# Minibinder edits against a Methylobacterium DUF3617 family protein

The target is a DUF3617 family protein from Methylobacterium.

Target sequence: MDIRNSHLLVSVLMLCTSFSSTQAEDLPRSGDYKVIYTGVNMAPIKPMPIGENRSIAMSNVTMTAVNTEGSGFLNNLAGRCVGMATLDNEAKTVESHGRCVYADAGGDQIFEKYDYPVQAQGAGLRGTAEWTGGTGKFAGISGDVELTNTRLSPMTDGIAQVSGTKTGRYSFNNATSSLK

Starting binder sequence: MKKKEKEINFKITNESFLEMLKEVFEEVEDPPIKEGNYSLVEVYYEDDDTWELQIRDENGKVLAVMREKV

Backbone model:
Amino acid sequence: MDIRNSHLLVSVLMLCTSFSSTQAEDLPRSGDYKVIYTGVNMAPIKPMPIGENRSIAMSNVTMTAVNTEGSGFLNNLAGRCVGMATLDNEAKTVESHGRCVYADAGGDQIFEKYDYPVQAQGAGLRGTAEWTGGTGKFAGISGDVELTNTRLSPMTDGIAQVSGTKTGRYSFNNATSSLK
Amino acid sequence: MKKKEKEINFKITNESFLEMLKEVFEEVEDPPIKEGNYSLVEVYYEDDDTWELQIRDENGKVLAVMREKV
């Protein structure tokens, strides 16, 4: 009589770590979005006077962007913007123009050109931008963007915190974005 | 062309500033900018109301430019 329950071997249903559902492109060919960003403006150069009441200043912003849906376009992307602001101390206005680049974790990039038309200094700025192109999964991207930008802290030691929104619709150019 | 300039000398590291150069400047010399001493020059061209942000080497050669209308 020879009985051994030597070992209860639990059959481990090993899920294959090689399971992959990765697609070359997860974004729809077009879509609406709303993005919130926060960032730090590091302005190392003091404003340059260019007239009696006018000056120009560099903007240099490092930011993080989050899609309000928690996923999708521009969600959790690192961004960098460089541009210039024109200040008029008599009219108390500001105007700003520049460029941004956003990158995902894989290094695919989106390019933006932004414009804040002349408007009153103070609370918040409203502007527009366009997606001027991209790399990898963002190749052939286009679209217009509505922008807001608000300074959250005073400029101290050349540093100020900012926040804002980007709202719009993107699309991929069929001729250049051909699905890969 | 009439212009105004304001210059800061700086040393490029391979971290934040090189990332900015690669991401946003329109023209970069080949080979890529390397660690060293450079100047960052704001240029305002009075005749056409144009702003440039230039990176120059120690000899004053412009290596990279970002350009905007004021």

All structures and binding effects described here are computed predictions, not measurements.

Mutant 1. Against the running best, here the starting binder, the edits lysine 6 to glutamine, glutamate 23 to methionine and leucine 53 to methionine are predicted to win on binding. Gln6, on the binder's first strand, keeps the hydrogen bond that lysine makes to the backbone of target Lys46 and adds packing against target Pro44 and Met48. In the binder's helix, Glu23 only grazes target Val101 and Gln109, whereas Met23 rests on target Phe111, a natural partner for a nonpolar chain. On the fourth strand, Met53 keeps leucine's contact with target Met58 but gives up Val82. Binder Leu40 also gains target Asn60. The credit cannot be divided from this mutant alone, and all three edits are carried forward.

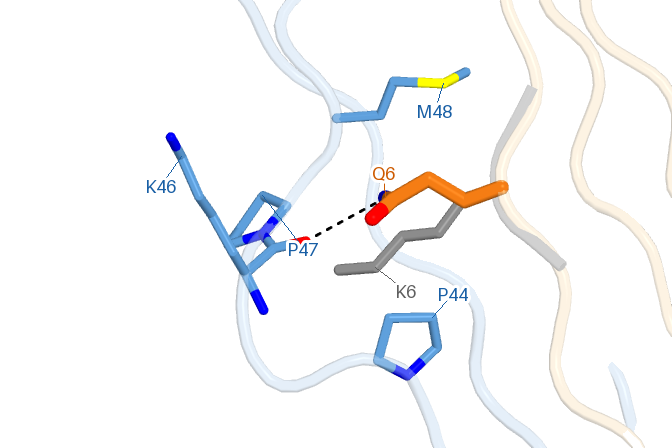
Lysine 6 to glutamine near target Pro44, Lys46, Pro47 and Met48, with the old binder laid onto the new pose, the old side chain gray, the new one orange and target residues blue. Only one of the repeated predictions is pictured each time, with dashes for its possible hydrogen bonds; the discussion ignores those that don't recur across predictions.

Mutant 2. Should glutamine 6 be changed to isoleucine, recognition of the target is predicted to deteriorate sharply. No reliable bound structure emerges. Isoleucine might seem suited to target Pro44 and Met48, but it is branched close to its backbone and lacks glutamine's amide, so it may fit poorly along this target loop. Gln6 stays.

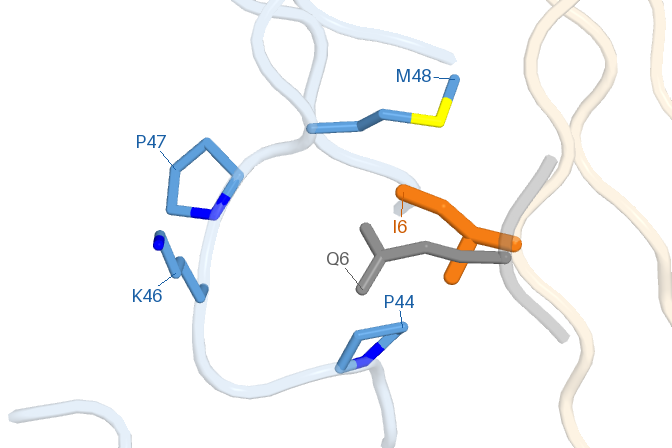
Glutamine 6 to isoleucine, overlaid on the earlier pose beside target Pro44, Lys46 and Met48.

Mutant 3. Glutamine 6 to lysine vs. the running best: weaker predicted binding. This restores the starting residue while keeping Met23 and Met53, and the binder's placement becomes uncertain. The reversal suggests that Gln6 contributes in its own right, perhaps because a neutral amide nestles against target Pro44 and Met48 more easily than a charged group does. Glutamine is kept.

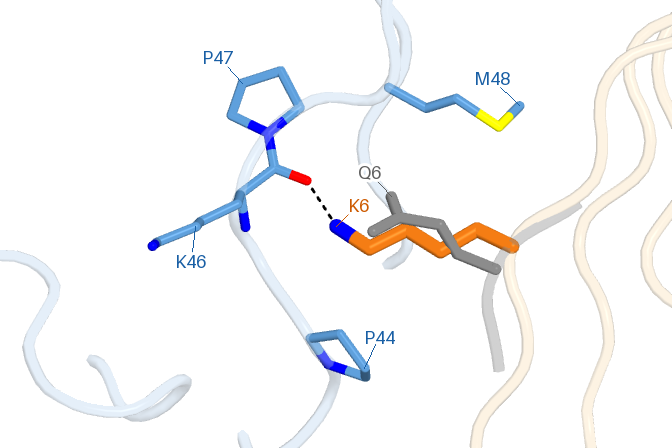
Glutamine 6 to lysine, with target Pro44, Lys46, Pro47 and Met48.

Mutant 4. Against the running best, isoleucine 8 to phenylalanine, glutamate 42 to glutamine and glutamate 52 to lysine are expected to lose on binding. On the first strand, Ile8 touches target Ala43, Pro44, Met58 and Asn60, while the bulkier Phe8 reaches only Pro44 and Ile45. On the third, Glu42 lies against target Met48 and Met58 and hydrogen bonds to the Met58 backbone; Gln42 trades all this for target Ile45 and Met84. Glu52 has no lasting contact, and Lys52 merely brushes target Met84. Binder Gln6 and Leu40 also lose contacts, and binder Glu68 ends up near the like charge of target Glu95. The interface appears to shift as a whole, and none of the edits is kept.

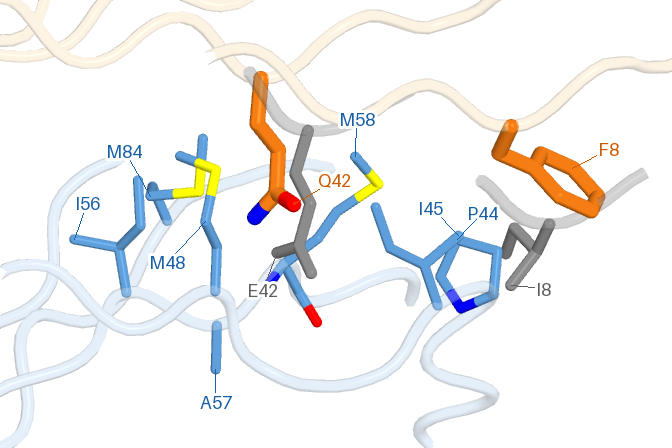
Glutamate 42 to glutamine and isoleucine 8 to phenylalanine, with target Pro44, Ile45, Met48, Met58 and Met84.

Mutant 5. Should methionine 20 become threonine, leucine 21 glutamate and leucine 40 valine, predicted recognition of the target deteriorates greatly. In the running best, helix residue Met20 covers target Val101 and Ala103, third-strand Leu40 meets target Met58 and Asn60, and Leu21 has no consistent partner. The mutant cannot be placed with confidence. Shortening two nonpolar side chains plausibly leaves gaps, though the new charge at 21 could also matter. The edits are dropped.

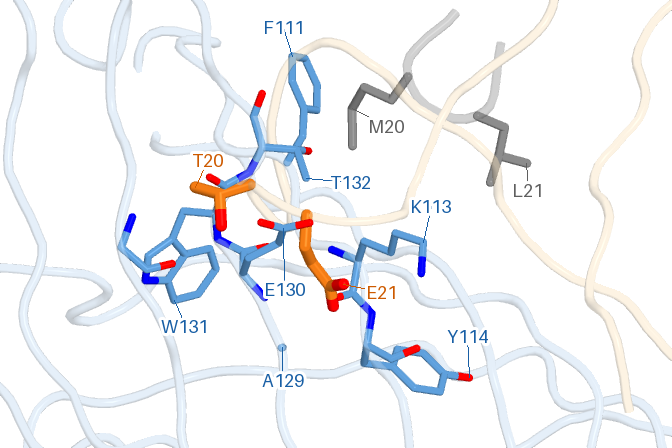
Methionine 20 to threonine and leucine 21 to glutamate, overlaid on the earlier pose, with target residues including Phe111, Lys113 and Trp131.

Mutant 6. Glutamate 5 to methionine, glutamine 6 to methionine and aspartate 49 to isoleucine vs. the running best: much weaker in prediction. Glu5 hardly touches target Met48, but Gln6 grips that loop, and Asp49 on the fourth strand forms a salt bridge with target Arg54. Nonpolar replacements remove both the amide and the charge pair, either of which might explain why no dependable complex is found. The running best stands.

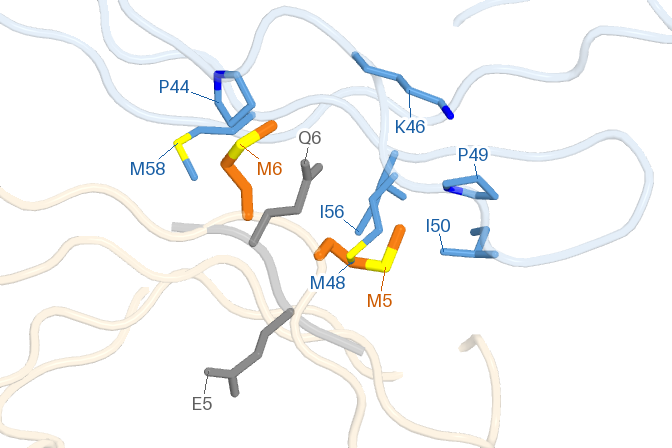
Glutamine 6 and glutamate 5 each to methionine, overlaid on the earlier pose near target Pro44, Lys46 and Met48.

Mutant 7. Against the running best, glutamate 5 to arginine, glutamine 6 to leucine and valine 70 to leucine are predicted to lose heavily on binding. Val70, the binder's last residue, sits against target Ile50 and Thr86, where leucine would need more room. The binding mode is unresolved, so no new contacts can be assigned. Losing Gln6 is a reasonable suspect, given the single edits there. Nothing is carried forward.

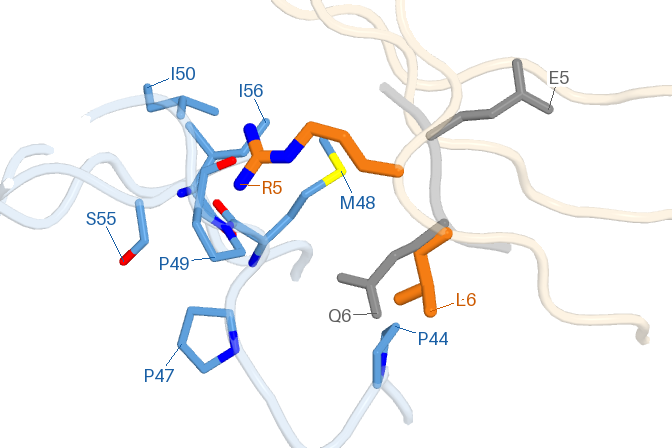
Glutamine 6 to leucine and glutamate 5 to arginine, overlaid on the earlier pose near target Pro44, Met48 and Ile50.

Mutant 8. Should glutamate 35 be changed to histidine, recognition is expected to deteriorate severely. Glu35 lies in a binder loop with no persistent target contact, yet the mutant has no trustworthy bound structure. The contacts do not explain this result. Glu35 stays.

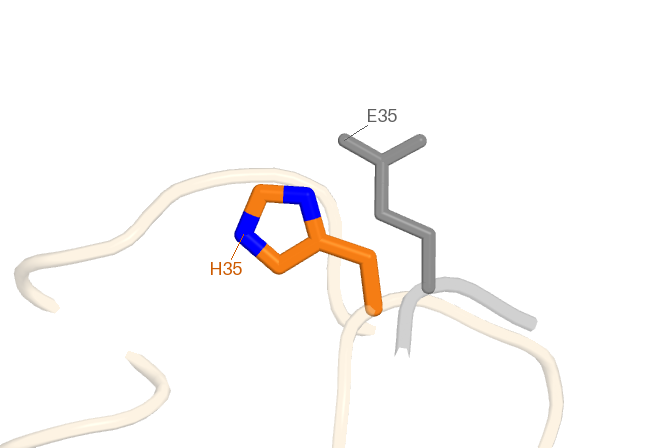
Glutamate 35 to histidine, overlaid on the earlier pose, with no target residue near enough to draw.

Mutant 9. Phenylalanine 17 to aspartate vs. the running best: much stronger predicted binding. Phe17, in the helix, leans on target Arg80. Asp17 makes no stable target contact, so a salt bridge to that arginine is not the explanation. Instead, binder Leu21 takes over the packing on Arg80, and binder Met20 gains target Gly79 and Tyr102, while binder Glu42 loses its hydrogen bond to the target Met58 backbone. One reading is that removing the bulky ring lets the helix settle more closely on the target's strands. Asp17 joins the running best.

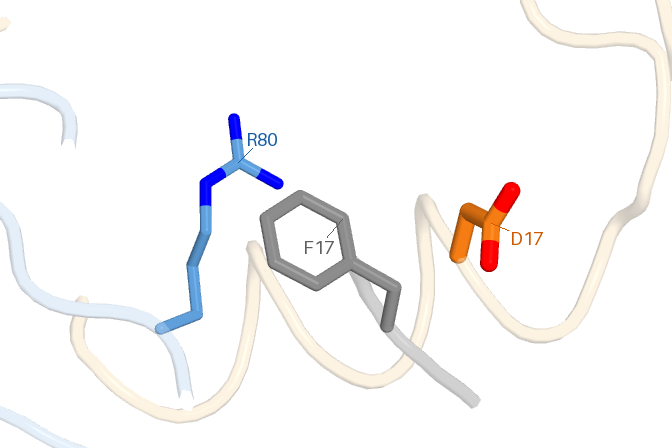
Phenylalanine 17 to aspartate, with target Arg80.

Mutant 10. Against the running best, glutamate 26 to arginine is predicted to lose badly on binding. Glu26, on the second strand, lies along target Arg99 and forms a salt bridge with it. Arginine would put one positive charge beside another, a likely reason that the mutant finds no convincing position on the target. Glu26 is retained.

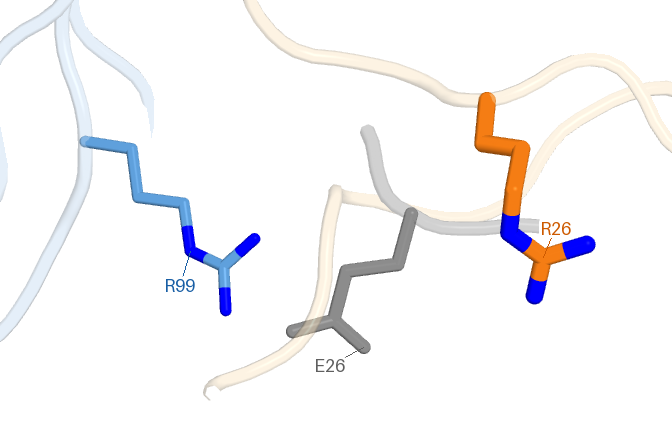
Glutamate 26 to arginine, overlaid on the earlier pose beside target Arg99.

Mutant 11. Should lysine 4 become asparagine, phenylalanine 25 tyrosine and glutamate 26 arginine, modelled recognition deteriorates steeply. First-strand Asn4 still meets target Met48 but lacks the hydrogen bond Lys4 makes to the target Pro49 backbone. Phe25, in the loop after the helix, presses on target Val82, which the more polar Tyr25 only skims. Arg26 abandons target Arg99 and just grazes Phe111. Since Arg26 causes a large predicted loss alone, the cost of the other two edits is unknown. All are discarded.

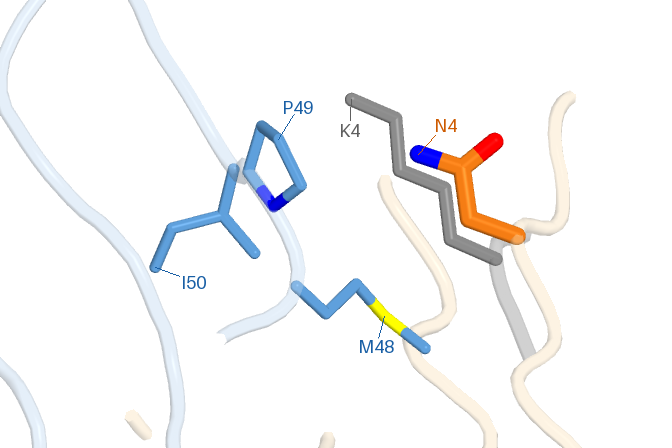
Lysine 4 to asparagine, with target Met48, Pro49 and Ile50.

Mutant 12. Glutamine 6 to glutamate, glutamate 42 to valine and aspartate 49 to serine vs. the running best: far weaker, as computed. No credible complex results. Glu6 keeps glutamine's shape but would bring a charge to target Pro44 and Met48, Val42 may be too short to span target Met48 and Met58, and Ser49 cannot form the salt bridge with target Arg54. Any of these could contribute, and none is adopted.

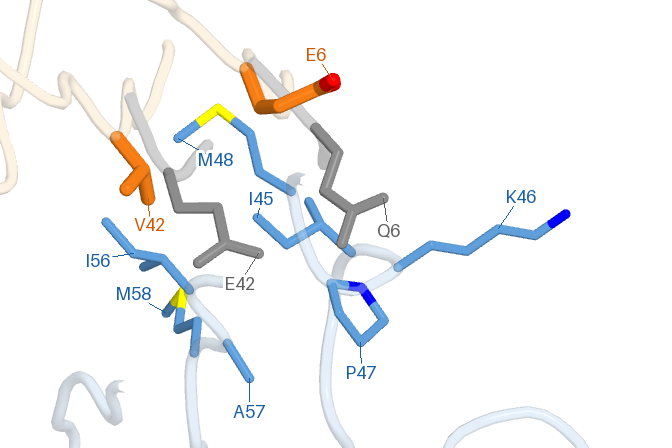
Glutamate 42 to valine and glutamine 6 to glutamate, with target Lys46, Met48, Ile56 and Met58.

Mutant 13. Against the running best, glutamate 5 to aspartate, glutamine 6 to glutamate and glutamate 26 to valine are expected to lose on binding by a wide margin. The binder's position is again uncertain. Shortening residue 5, which scarcely reaches target Met48, looks mild, but the other edits replace the amide at the target loop and remove the charge that pairs with target Arg99. The running best is unchanged.

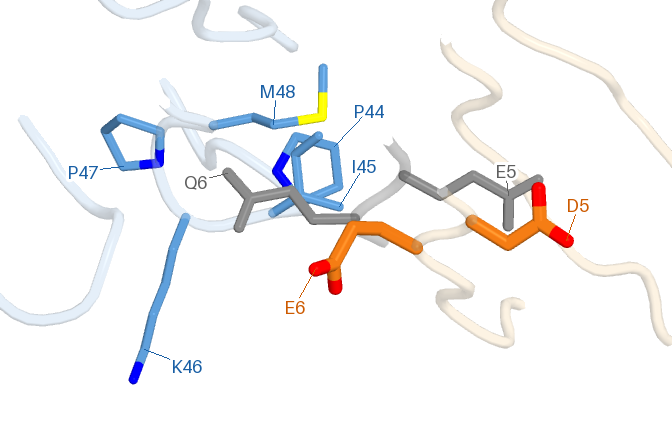
Glutamine 6 to glutamate and glutamate 5 to aspartate, with target Pro44, Ile45, Lys46 and Met48.

Mutant 14. Should glutamine 6 become methionine, glutamate 68 threonine and valine 70 tyrosine, recognition is predicted to deteriorate drastically. On the fifth strand, Glu68 lies across target Met84 and His97 and forms a salt bridge with target Lys113, while binder Val70 now sits against target Ile56 and Thr86. Threonine lacks the reach and charge, tyrosine may crowd its site, and Gln6 is gone too. Without a reliable bound structure these effects cannot be separated, and the edits are set aside.

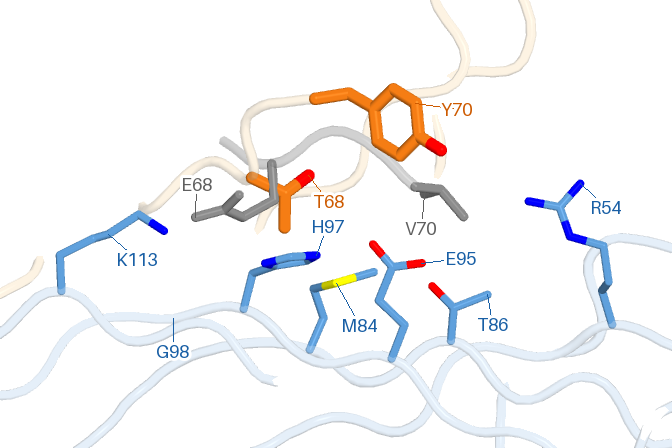
Valine 70 to tyrosine and glutamate 68 to threonine, overlaid on the earlier pose near target Met84, Thr86, His97 and Lys113.

Mutant 15. Glutamate 68 to methionine vs. the running best: much weaker predicted binding. Met68 preserves the packing on target Met84 and His97 but cannot pair with Lys113, which suggests that the charge matters beyond filling the space. Elsewhere, binder Met20 and Leu40 gain target Arg80 and Met58 respectively, while binder Leu21 loses Arg80 and Val70 loses target Thr86. Glu68 stays.

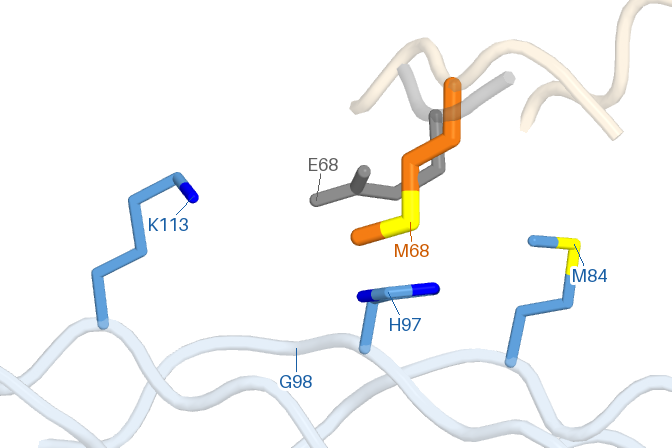
Glutamate 68 to methionine, with target Met84, His97, Gly98 and Lys113.

The best design overall is mutant 9, which carries Gln6, Asp17, Met23 and Met53. Its interface is modelled with confidence, and its predicted binding is far better than that of the starting binder.

Final binder sequence: MKKKEQEINFKITNESDLEMLKMVFEEVEDPPIKEGNYSLVEVYYEDDDTWEMQIRDENGKVLAVMREKV

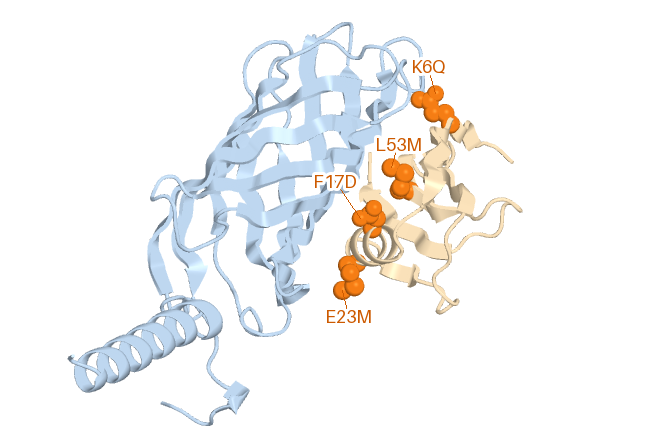
The whole final complex, with the target pale blue, the binder pale orange and side chains that differ from the start as orange spheres.

For this target, the predictions favor broad nonpolar packing supported by a few well-placed polar groups. Along the target loop from Ala43 to Pro49, they favor binder Lys4, Gln6 and Ile8. Glutamine is preferred at 6 over both isoleucine and lysine, and every combination replacing it also loses in prediction.

The target's strands take mainly nonpolar and aromatic side chains. Binder Tyr44, Trp51, Met53, Met66 and Val70 cover target Ile56, Met58, Val82 and Met84, though Tyr44, Trp51 and Met66 are never varied. Binder Met20, Leu21, Met23, Val24 and Phe25 cover the patch around target Arg80, Val82, Val101 and Phe111. At nearby binder position 17, small, polar aspartate is favored over phenylalanine.

Acidic side chains complete the modelled interface: binder Glu26 pairs with target Arg99, Glu68 with Lys113, and Asp49 with Arg54. Single edits support the first two, while Asp49 is changed only in combinations. The predictions argue against a positive charge at 26, a nonpolar substitute at 68, and assuming that a residue away from the interface, such as Glu35, is free to change.